# Residue replacements in a minibinder against a DUF3090 family protein

Target, a DUF3090 family protein from a Chloroflexota bacterium (possibly a single domain): MPLSMSASDRDLGSVDDIDVEAIGEPGHRTFRLLLETGTITAALWIEKEQLEHLATIIEQQVARVNRDRPSGPHPSLTLATRFPSSPSIELKVGRLGVGFDIELRKFVLTADSIEPDEPGLSCTATQLQAEALSTKIVSVAAAGRPRCPLCGAPMGANHVCPASNGHVHV

Starting binder, 81 residues: SRFSDRILMKELEIDENGKLQVNPVRARGFDSPEEFREFIREGVETMTEEEFREKLRKRYGDEELVIDFLVDAYRWAKANQ

Structure prediction before any mutation:
């Protein structure tokens, strides 16, 4: 049973699954985090910049925690493929919190709504869940970039087009 | 507060100008985000990183994750002066 840390917040505890997805057309995508614990499902709508920095913070913290240990394999995230159209909780996030619980060695996520009277949400995720999430965030965020007209790959500062015989173009 | 003293926390928010704000808001030993940010600012303005780390060792002993988090905040603030 999740416990609220305040009268207005919803504490989901340790999530069973977490995921991320982009919805919409390339160049006009919106992003949401997906959470599931027991029968509770939550969709958290966030801005691309929040999502990208979330991945950065997770990567930095994982590197610190695992300084002397190799990372193990992490599962592929599949919650998006089965997420219900009417989740139990749906928030437009104003403030996204990301933290690390030193004693449990788990990641903490919090979400405060852009609506002032709507309850917030908190949960924890394992290090493996967070690693998988950060990897998928990078992939999902990159998919919204303009595509190279020659090869179809997302274009960025380091795009090397295989169809241009090794020539770099942007 | 939302979580216990053992949580290291940052908050990510898009301000009214559309700019991402990244606020370190929680570490053991600070009662508010404002107190935390002032502690970091003072460290950057008055101490080297070595002096700051030594101050943290006196305050936190062997809590290396807390010390590393605070040194990260110092380094971030110094790089973004």
């Amino acid at each position: 049973m999740p416990l609220s840390m305040s009268a207005s917040d919803r504490d989901l505890g340790s999530v069973d699954d977490i995921d991320v997805e982009a919805i919409g057309e390339p160049g006009h995508r919106t992003f949401r985090l997906l959470l599931e614990t027991g029968t509770i499902t939550a969709a958290l709508w966030i801005e691309k910049e929040q999502l990208e920095h979330l991945a950065t913070i997770i990567e930095q913290q994982v590197a610190r925690v695992n300084r002397d240990r190799p990372s193990g394999p992490h599962p592929s995230l599949t919650l998006a493929t089965r997420f219900p159209s009417s989740p139990s909780i749906e928030l437009k996030v104003g403030r996204l919190g990301v933290g690390f619980d030193i004693e449990l060695r788990k990641f903490v996520l919090t979400a405060d709504s852009i609506e002032p009277d709507e309850p917030g949400l908190s949960c924890t995720a394992t290090q493996l869940q967070a690693e998988a999430l950060s990897t998928k965030i990078v992939s999902v965020a990159a998919a919204g970039r303009p595509r190279c007209p020659l090869c179809g790959a997302p274009m960025g500062a380091n795009h090397v087009c295989p169809a241009s015989n090794g020539h770099v173009h942007v | 507060s939302r979580f216990s003293d053992r949580i290291l926390m940052k908050e990510l928010e898009i301000d009214e100008n559309g700019k991402l704000q990244v606020n370190p808001v929680r570490a053991r030993g600070f009662d508010s985000p404002e107190e935390f940010r002032e502690f970091i600012r003072e460290g950057v303005e008055t101490m080297t990183e070595e002096e700051f780390r030594e101050k943290l060792r006196k305050r936190y002993g062997d809590e290396e994750l807390v010390i590393d988090f605070l040194v990260d905040a110092y380094r971030w603030a110094k790089a973004n002066q």

The site combines a target strand, Gly94 to Asp101, with a helical surface running from Glu49 to Val65. The binder's first strand pairs with the target strand through backbone hydrogen bonds. Its second strand lies against target Glu49, Gln50 and His53, and its third helix meets target Arg64. Its amino-terminal loop reaches acidic target residues, including Asp101 and Asp112.

All structures and changes in binding described here are computed, not measured. Every replacement is made in the binder, and each trial is compared with the working design, the best one so far.

Trial 1. Met9 to Val and Asp72 to Tyr are made together. Met9, in the first strand, lies across target Gly97, Val98, Gly99 and Val108, while Asp72, in the third helix, forms a salt bridge with target Arg64. This variant is predicted to bind less tightly than the starting design and is dropped. Val9 only grazes the target and Tyr72 makes no lasting contact. Shorter reach over the flat glycine patch and loss of the charge pair are both plausible causes.

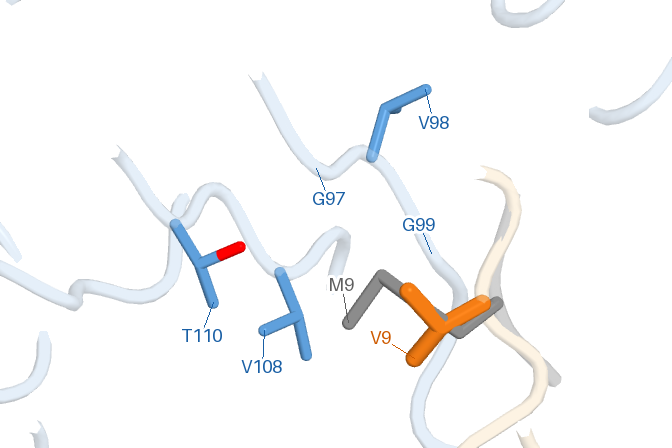
Met9 to Val beside target Gly97, Val98, Gly99 and Val108, with the old side chain gray, the new one orange and target residues blue. Here and below, any dashes link polar atoms that lie close in one sampled model; only those that persist from model to model count as bonds in the text.

Trial 2. Ser4 to Pro changes an amino-terminal loop residue with no stable target contact. Benchmarked against the working design, the variant ranks higher for predicted binding and is carried forward. Pro4 makes no stable contact either, but binder Arg2 now rests on target Met5. Proline restricts the backbone and may help position the loop.

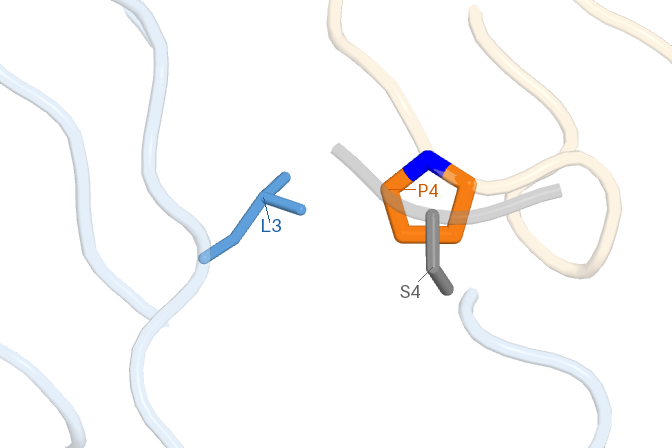
Ser4 to Pro, with target Leu3.

Trial 3. Arg28 to His alters a loop residue that brushes target Ile102 and Glu103. The computed consequence is weakened binding, so Arg28 stays. His28 has no persistent target contact, and binder Arg2 leaves target Met5. A shorter, mostly neutral side chain probably forfeits some attraction to target Glu103.

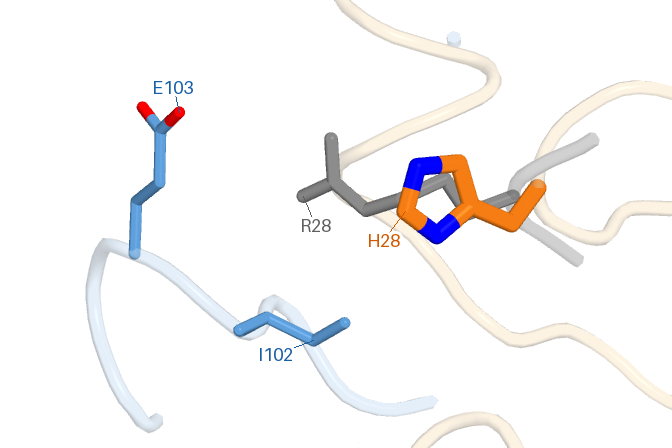
Arg28 to His, with target Ile102 and Glu103.

Trial 4. Lys10 to Arg accompanies Asp72 to Glu. Lys10, in the first strand, shares a backbone hydrogen bond with target Val98, and Asp72 pairs with target Arg64. The replacements are expected to leave affinity essentially intact and are not adopted. Arg10 keeps the backbone bond and leans on target Ile57, while Glu72 keeps the salt bridge and hydrogen-bonds to target Gln60. Both conserve charge, which may explain the tolerance.

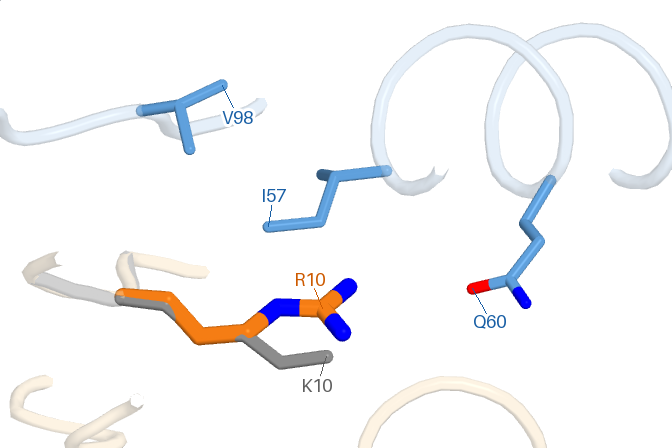
Lys10 to Arg, with target Ile57, Gln60 and Val98.

Trial 5. Pro4 to Glu is combined with Leu20 to Tyr. Pro4 has no steady partner, whereas Leu20, in the second strand, sits against target Glu49, Gln50 and His53. If both are introduced, binding is predicted to weaken greatly, and neither is kept. The variant cannot be placed reliably on the target. Tyrosine could crowd the helix, or glutamate could unsettle the loop, but no contacts are available to test either idea.

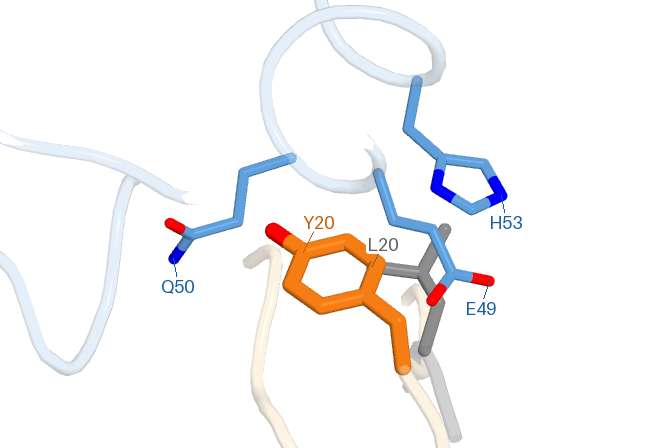
Leu20 to Tyr, with target Glu49, Gln50 and His53.

Trial 6. Asp68 to Gly removes a third-helix side chain that lies against target Arg64 and forms salt bridges with it and target Arg67. Relative to the working design, modelled binding improves, and Gly68 is adopted. Its backbone hydrogen-bonds to target Arg64, which is no longer close to the like-charged binder Arg75. Binder Met9 gains target Thr110, and binder Asp72 gains target Gln60. A small repositioning may outweigh the lost salt bridges.

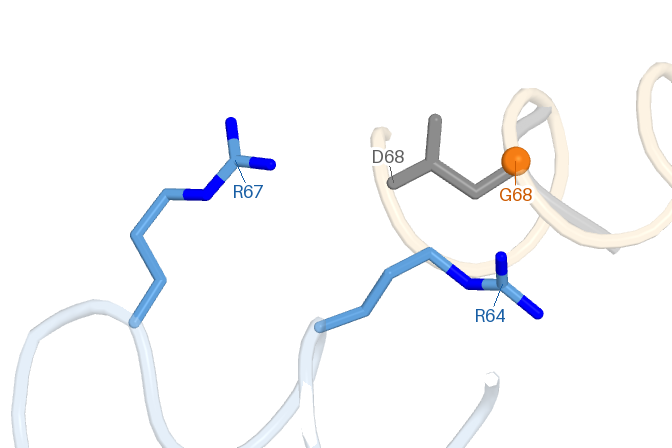
Asp68 to Gly, with target Arg64 and Arg67.

Trial 7. Glu64 to Asp shortens a third-helix residue in marginal contact with target Arg64 and Arg67. Taken alone, this variant is predicted to bind about as tightly as the working design, which is retained. Asp64 forms a salt bridge with target Arg67, but such a pair at the interface edge may add little in competition with water.

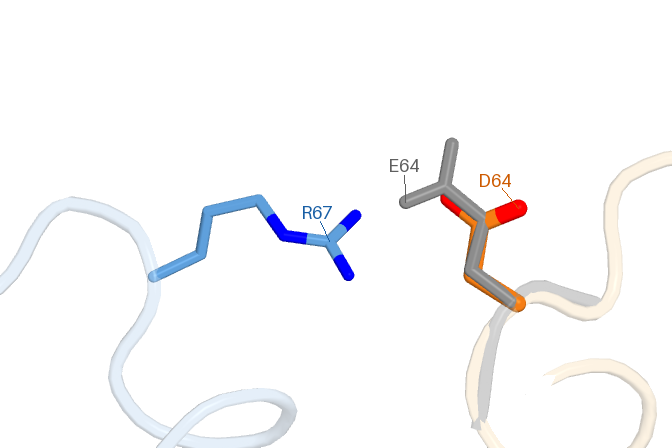
Glu64 to Asp, with target Arg67.

Trial 8. Glu64 to Asp is repeated with Gly68 to Asp. Glu64 skims target Arg64 and Arg67, and the Gly68 backbone bonds to target Arg64. The variant ranks far below the working design for predicted binding and is discarded. Both aspartates pair with target Arg67, while the contacts with target Thr110 and Gln60 gained in trial 6 disappear. Since Asp64 alone has little predicted effect, the loss probably comes from Asp68, by itself or by competing with Asp64.

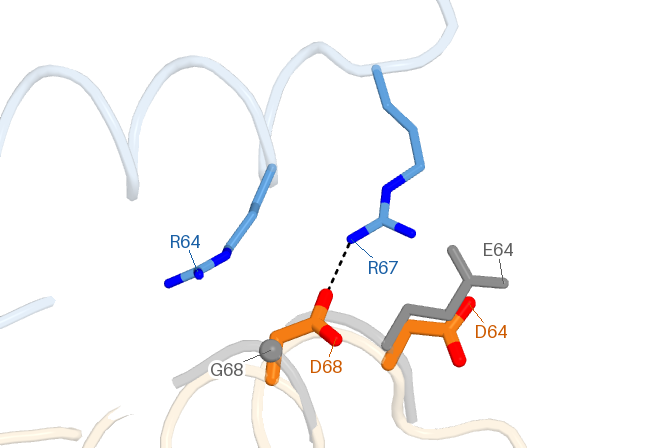
Gly68 to Asp and Glu64 to Asp, with target Arg64 and Arg67.

Trial 9. Leu65 to Ala trims a third-helix residue nestled against target Arg64, Val65 and Ile102. The predicted consequence is greatly weakened binding, and Leu65 stays. Ala65 touches only target Ile102, and new contacts near the binder's amino terminus do not compensate. Leucine evidently fills a nonpolar space between the target's helix and loop that a methyl group cannot.

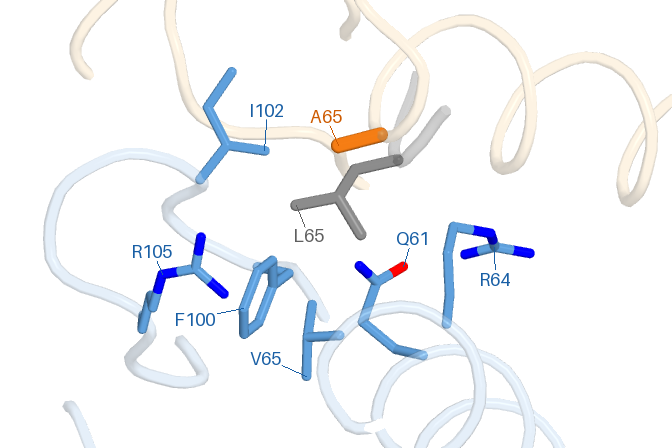
Leu65 to Ala, with target residues including Arg64, Val65 and Ile102.

Trial 10. Ser1 to Arg changes the first residue, which has no stable target contact. It is expected to lower affinity sharply and is not kept. Arg1 also finds no partner. Elsewhere, binder Glu13 and Asp72 stop packing against target Arg95 and Gln60, respectively, and binder Leu65 gains target Phe100. These shifts do not explain so large an effect.

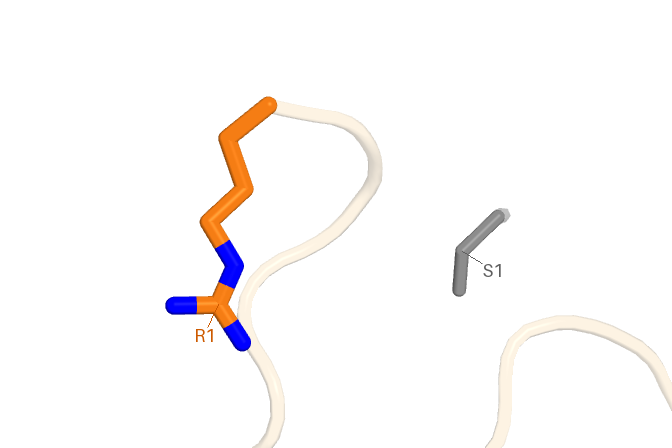
Ser1 to Arg, with the old binder laid onto the new pose and no target residue near enough to draw.

Trial 11. Met9 to Asn and Glu11 to Gln both alter the first strand. Met9 covers target Gly97, Val98, Gly99 and Thr110, and Glu11 forms a salt bridge with target Arg95 while lying near the like-charged target Asp112. With both introduced, binding is predicted to weaken severely, and the pair is dropped. No dependable binding geometry emerges. Losing nonpolar cover and a charge pair together may undermine the strand pairing.

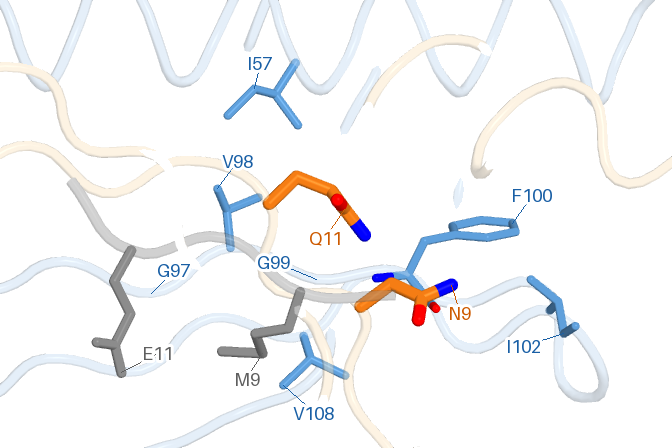
Met9 to Asn and Glu11 to Gln, laid onto the earlier design's pose, with target residues including Gly97, Val98, Gly99 and Val108.

Trial 12. Phe36 to Val is paired with Gly68 to Asp. Phe36, in the first helix, has no steady target contact, and Gly68 bonds through its backbone to target Arg64. Relative to the working design, computed binding improves, and both are carried forward. Val36 remains off the interface, while Asp68 packs against and forms a salt bridge with target Arg64. Given trials 6 and 8, the value of Asp68 seems to depend on context. Val36 may adjust the binder's internal packing, but it is not tested alone.

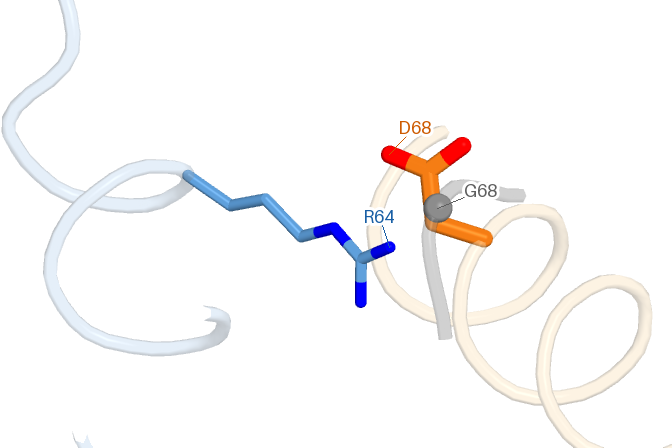
Gly68 to Asp, with target Arg64.

Trial 13. Leu12 to Gln accompanies Arg26 to Ala. Leu12, in the first strand, packs among target Gln50, His53, Leu54, Ile57 and Leu96, with its backbone bonded to target Gln50 and Leu96. Arg26, in the second strand, has no lasting contact. The variant is expected to bind about as tightly as the working design and is not adopted. Gln12 loses target Leu54 and Ile57 but keeps the backbone bonds and adds a hydrogen bond to the target Gln50 backbone, a possible compensation. Ala26 makes no steady contact.

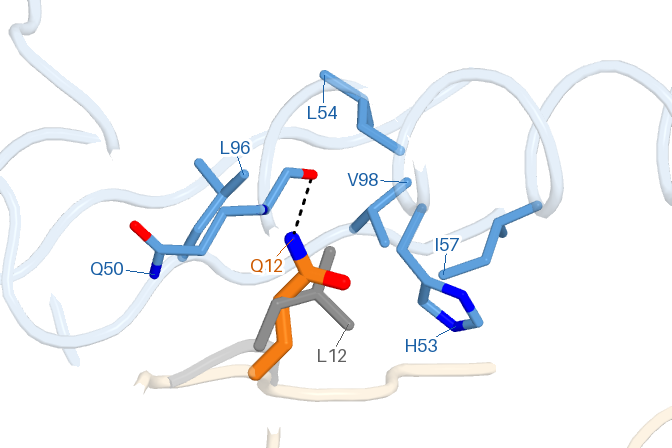
Leu12 to Gln, with target Gln50, His53, Leu54, Ile57, Leu96 and Val98.

Trial 14. Asp5 to Asn is combined with Leu8 to Asn. Asp5, in the amino-terminal loop, has no stable partner. Leu8, in the first strand, touches target Ile102 and shares a backbone bond with target Phe100. The variant ranks about level for predicted binding, so the working design stands. Asn5 remains free, and Asn8 keeps only the backbone bond. Either the side-chain contact matters little, or new salt bridges elsewhere, such as binder Arg6 with target Glu103, offset its loss.

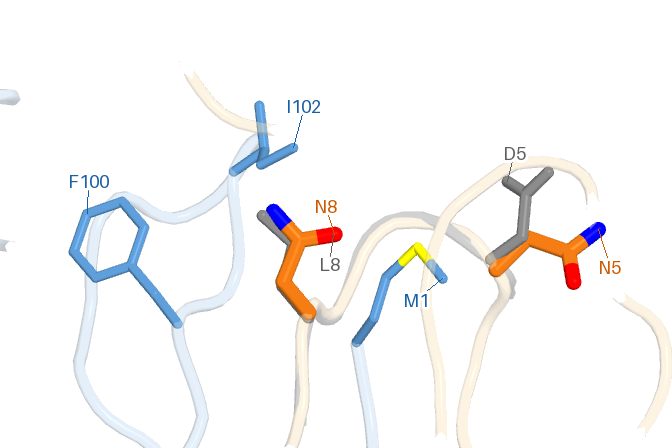
Leu8 to Asn and Asp5 to Asn, with target Met1, Phe100 and Ile102.

Trial 15. Arg26 to Met and Glu64 to Asp change second-strand and third-helix residues that here make no steady target contact. The modelled consequence is strengthened binding, and both are adopted. Neither new residue engages the target, although binder Arg2 gains a salt bridge with target Asp112. The effect appears indirect. Asp64 had little predicted effect in an earlier background, which suggests a role for Met26 without isolating it.

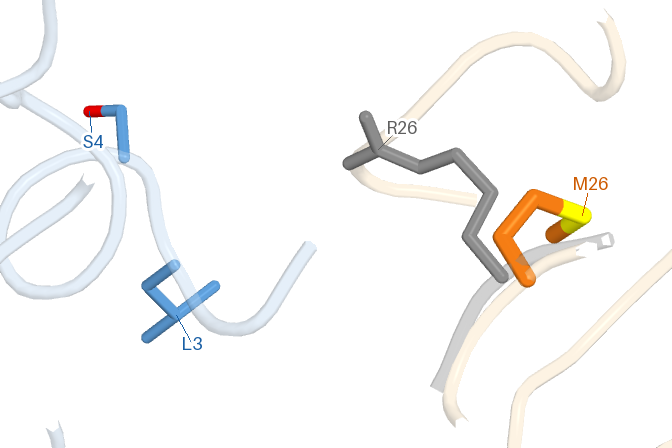
Arg26 to Met, with target Leu3 and Ser4.

Trial 16. Arg6 to Glu is made with Leu20 to Gln. Arg6, in the amino-terminal loop, lies along target Asp101 and Glu103, forms a salt bridge with the former and bonds to the target Ile102 backbone. Leu20 rests on target Glu49, Gln50 and His53. The pair is expected to lower affinity substantially and is discarded. Gln20 keeps its neighbors and adds a hydrogen bond, but Glu6 places negative charge beside target Asp101, and binder Phe3, Ile7 and Met9 lose packing. Repulsion is a plausible cause, though Gln20 may contribute.

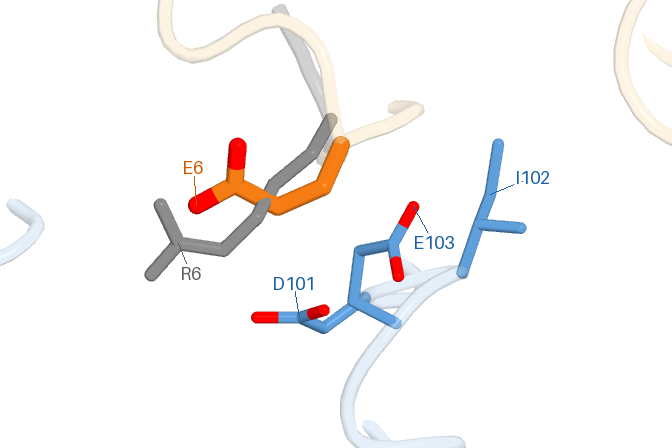
Arg6 to Glu, with target Asp101, Ile102 and Glu103.

Trial 17. Glu11 to Asp accompanies Asp68 to Thr. The original residues form salt bridges with target Arg95 and Arg64, respectively. If both replacements are introduced, binding is predicted to weaken, and neither is kept. Asp11 preserves its salt bridge, whereas Thr68 only hydrogen-bonds to target Arg64, and binder Asp72 loses its bridge to that arginine. Reduced charge pairing there may be responsible, although the shorter Asp11 cannot be excluded.

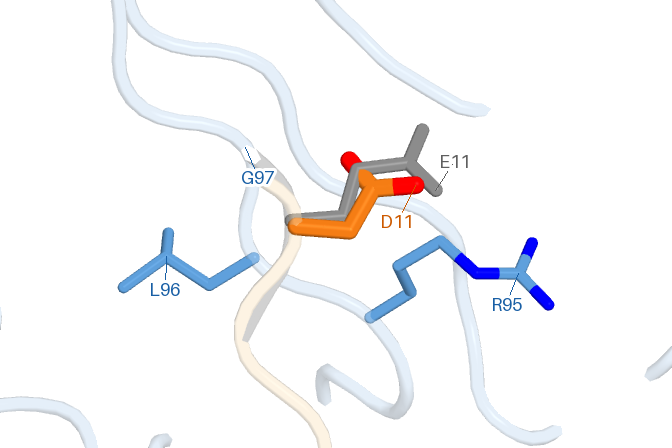
Glu11 to Asp, with target Arg95, Leu96 and Gly97.

Trial 18. Arg6 to Ile is combined with Leu65 to Trp. Arg6 pairs with target Asp101, and Leu65 contacts target Arg64 and Val65. Relative to the working design, computed binding deteriorates sharply, and the variant is dropped. Ile6 keeps the packing and backbone bond but cannot form the salt bridge, and binder Arg2 loses target Asp112. Trp65 touches only target Ile102. Lost charge pairing and a poorly fitting ring could each contribute.

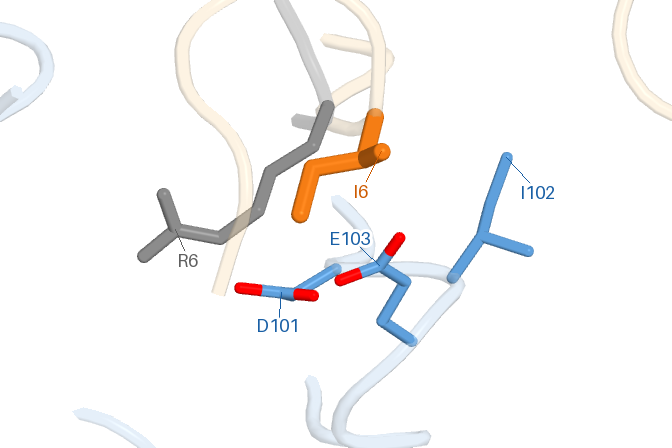
Arg6 to Ile, with target Asp101, Ile102 and Glu103.

The best design overall comes from trial 15. It carries Ser4 to Pro, Arg26 to Met, Phe36 to Val and Glu64 to Asp, with Asp68 restored. Its interface is modelled with confidence, and its predicted binding is far better than that of the starting design.

Final binder: SRFPDRILMKELEIDENGKLQVNPVMARGFDSPEEVREFIREGVETMTEEEFREKLRKRYGDEDLVIDFLVDAYRWAKANQ

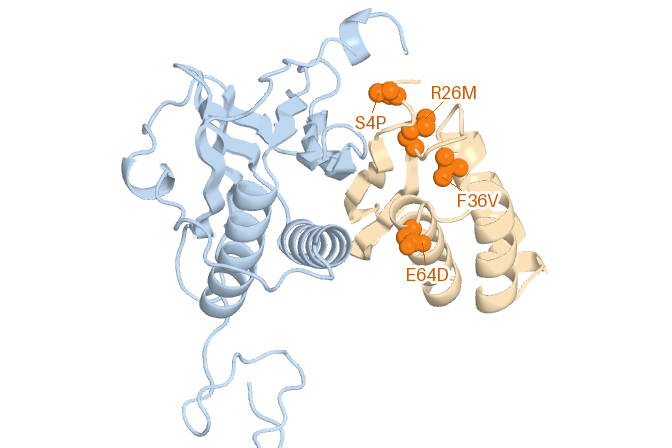
The final complex, with the target pale blue, the binder pale orange and side chains that differ from the start as orange spheres.

Against this target, the predictions favor a binder strand whose backbone, at positions 8, 10 and 12, pairs with target Phe100, Val98 and Leu96. Side chains at those positions tolerate some change. The clearest side-chain preference is for leucine at binder position 65, against target Arg64 and Val65. Evidence from paired replacements also favors a long nonpolar residue at 9 over the target's glycines, and leucine at 20 against its helix.

The favored charges complement the target: arginine at binder positions 6 and 28 near target Asp101 and Glu103, glutamate at 11 for target Arg95, and an acid at 72 for target Arg64. Position 68 suits glycine or aspartate, depending on context. Pro4, Met26 and Val36 accompany predicted gains without steady target contacts, so residues outside the interface also merit attention. The predictions argue against shrinking Leu65, placing arginine at position 1 or histidine at 28 and, less certainly, shortening Met9, removing the positive charge at 6 or introducing bulky aromatics at 20 or 65.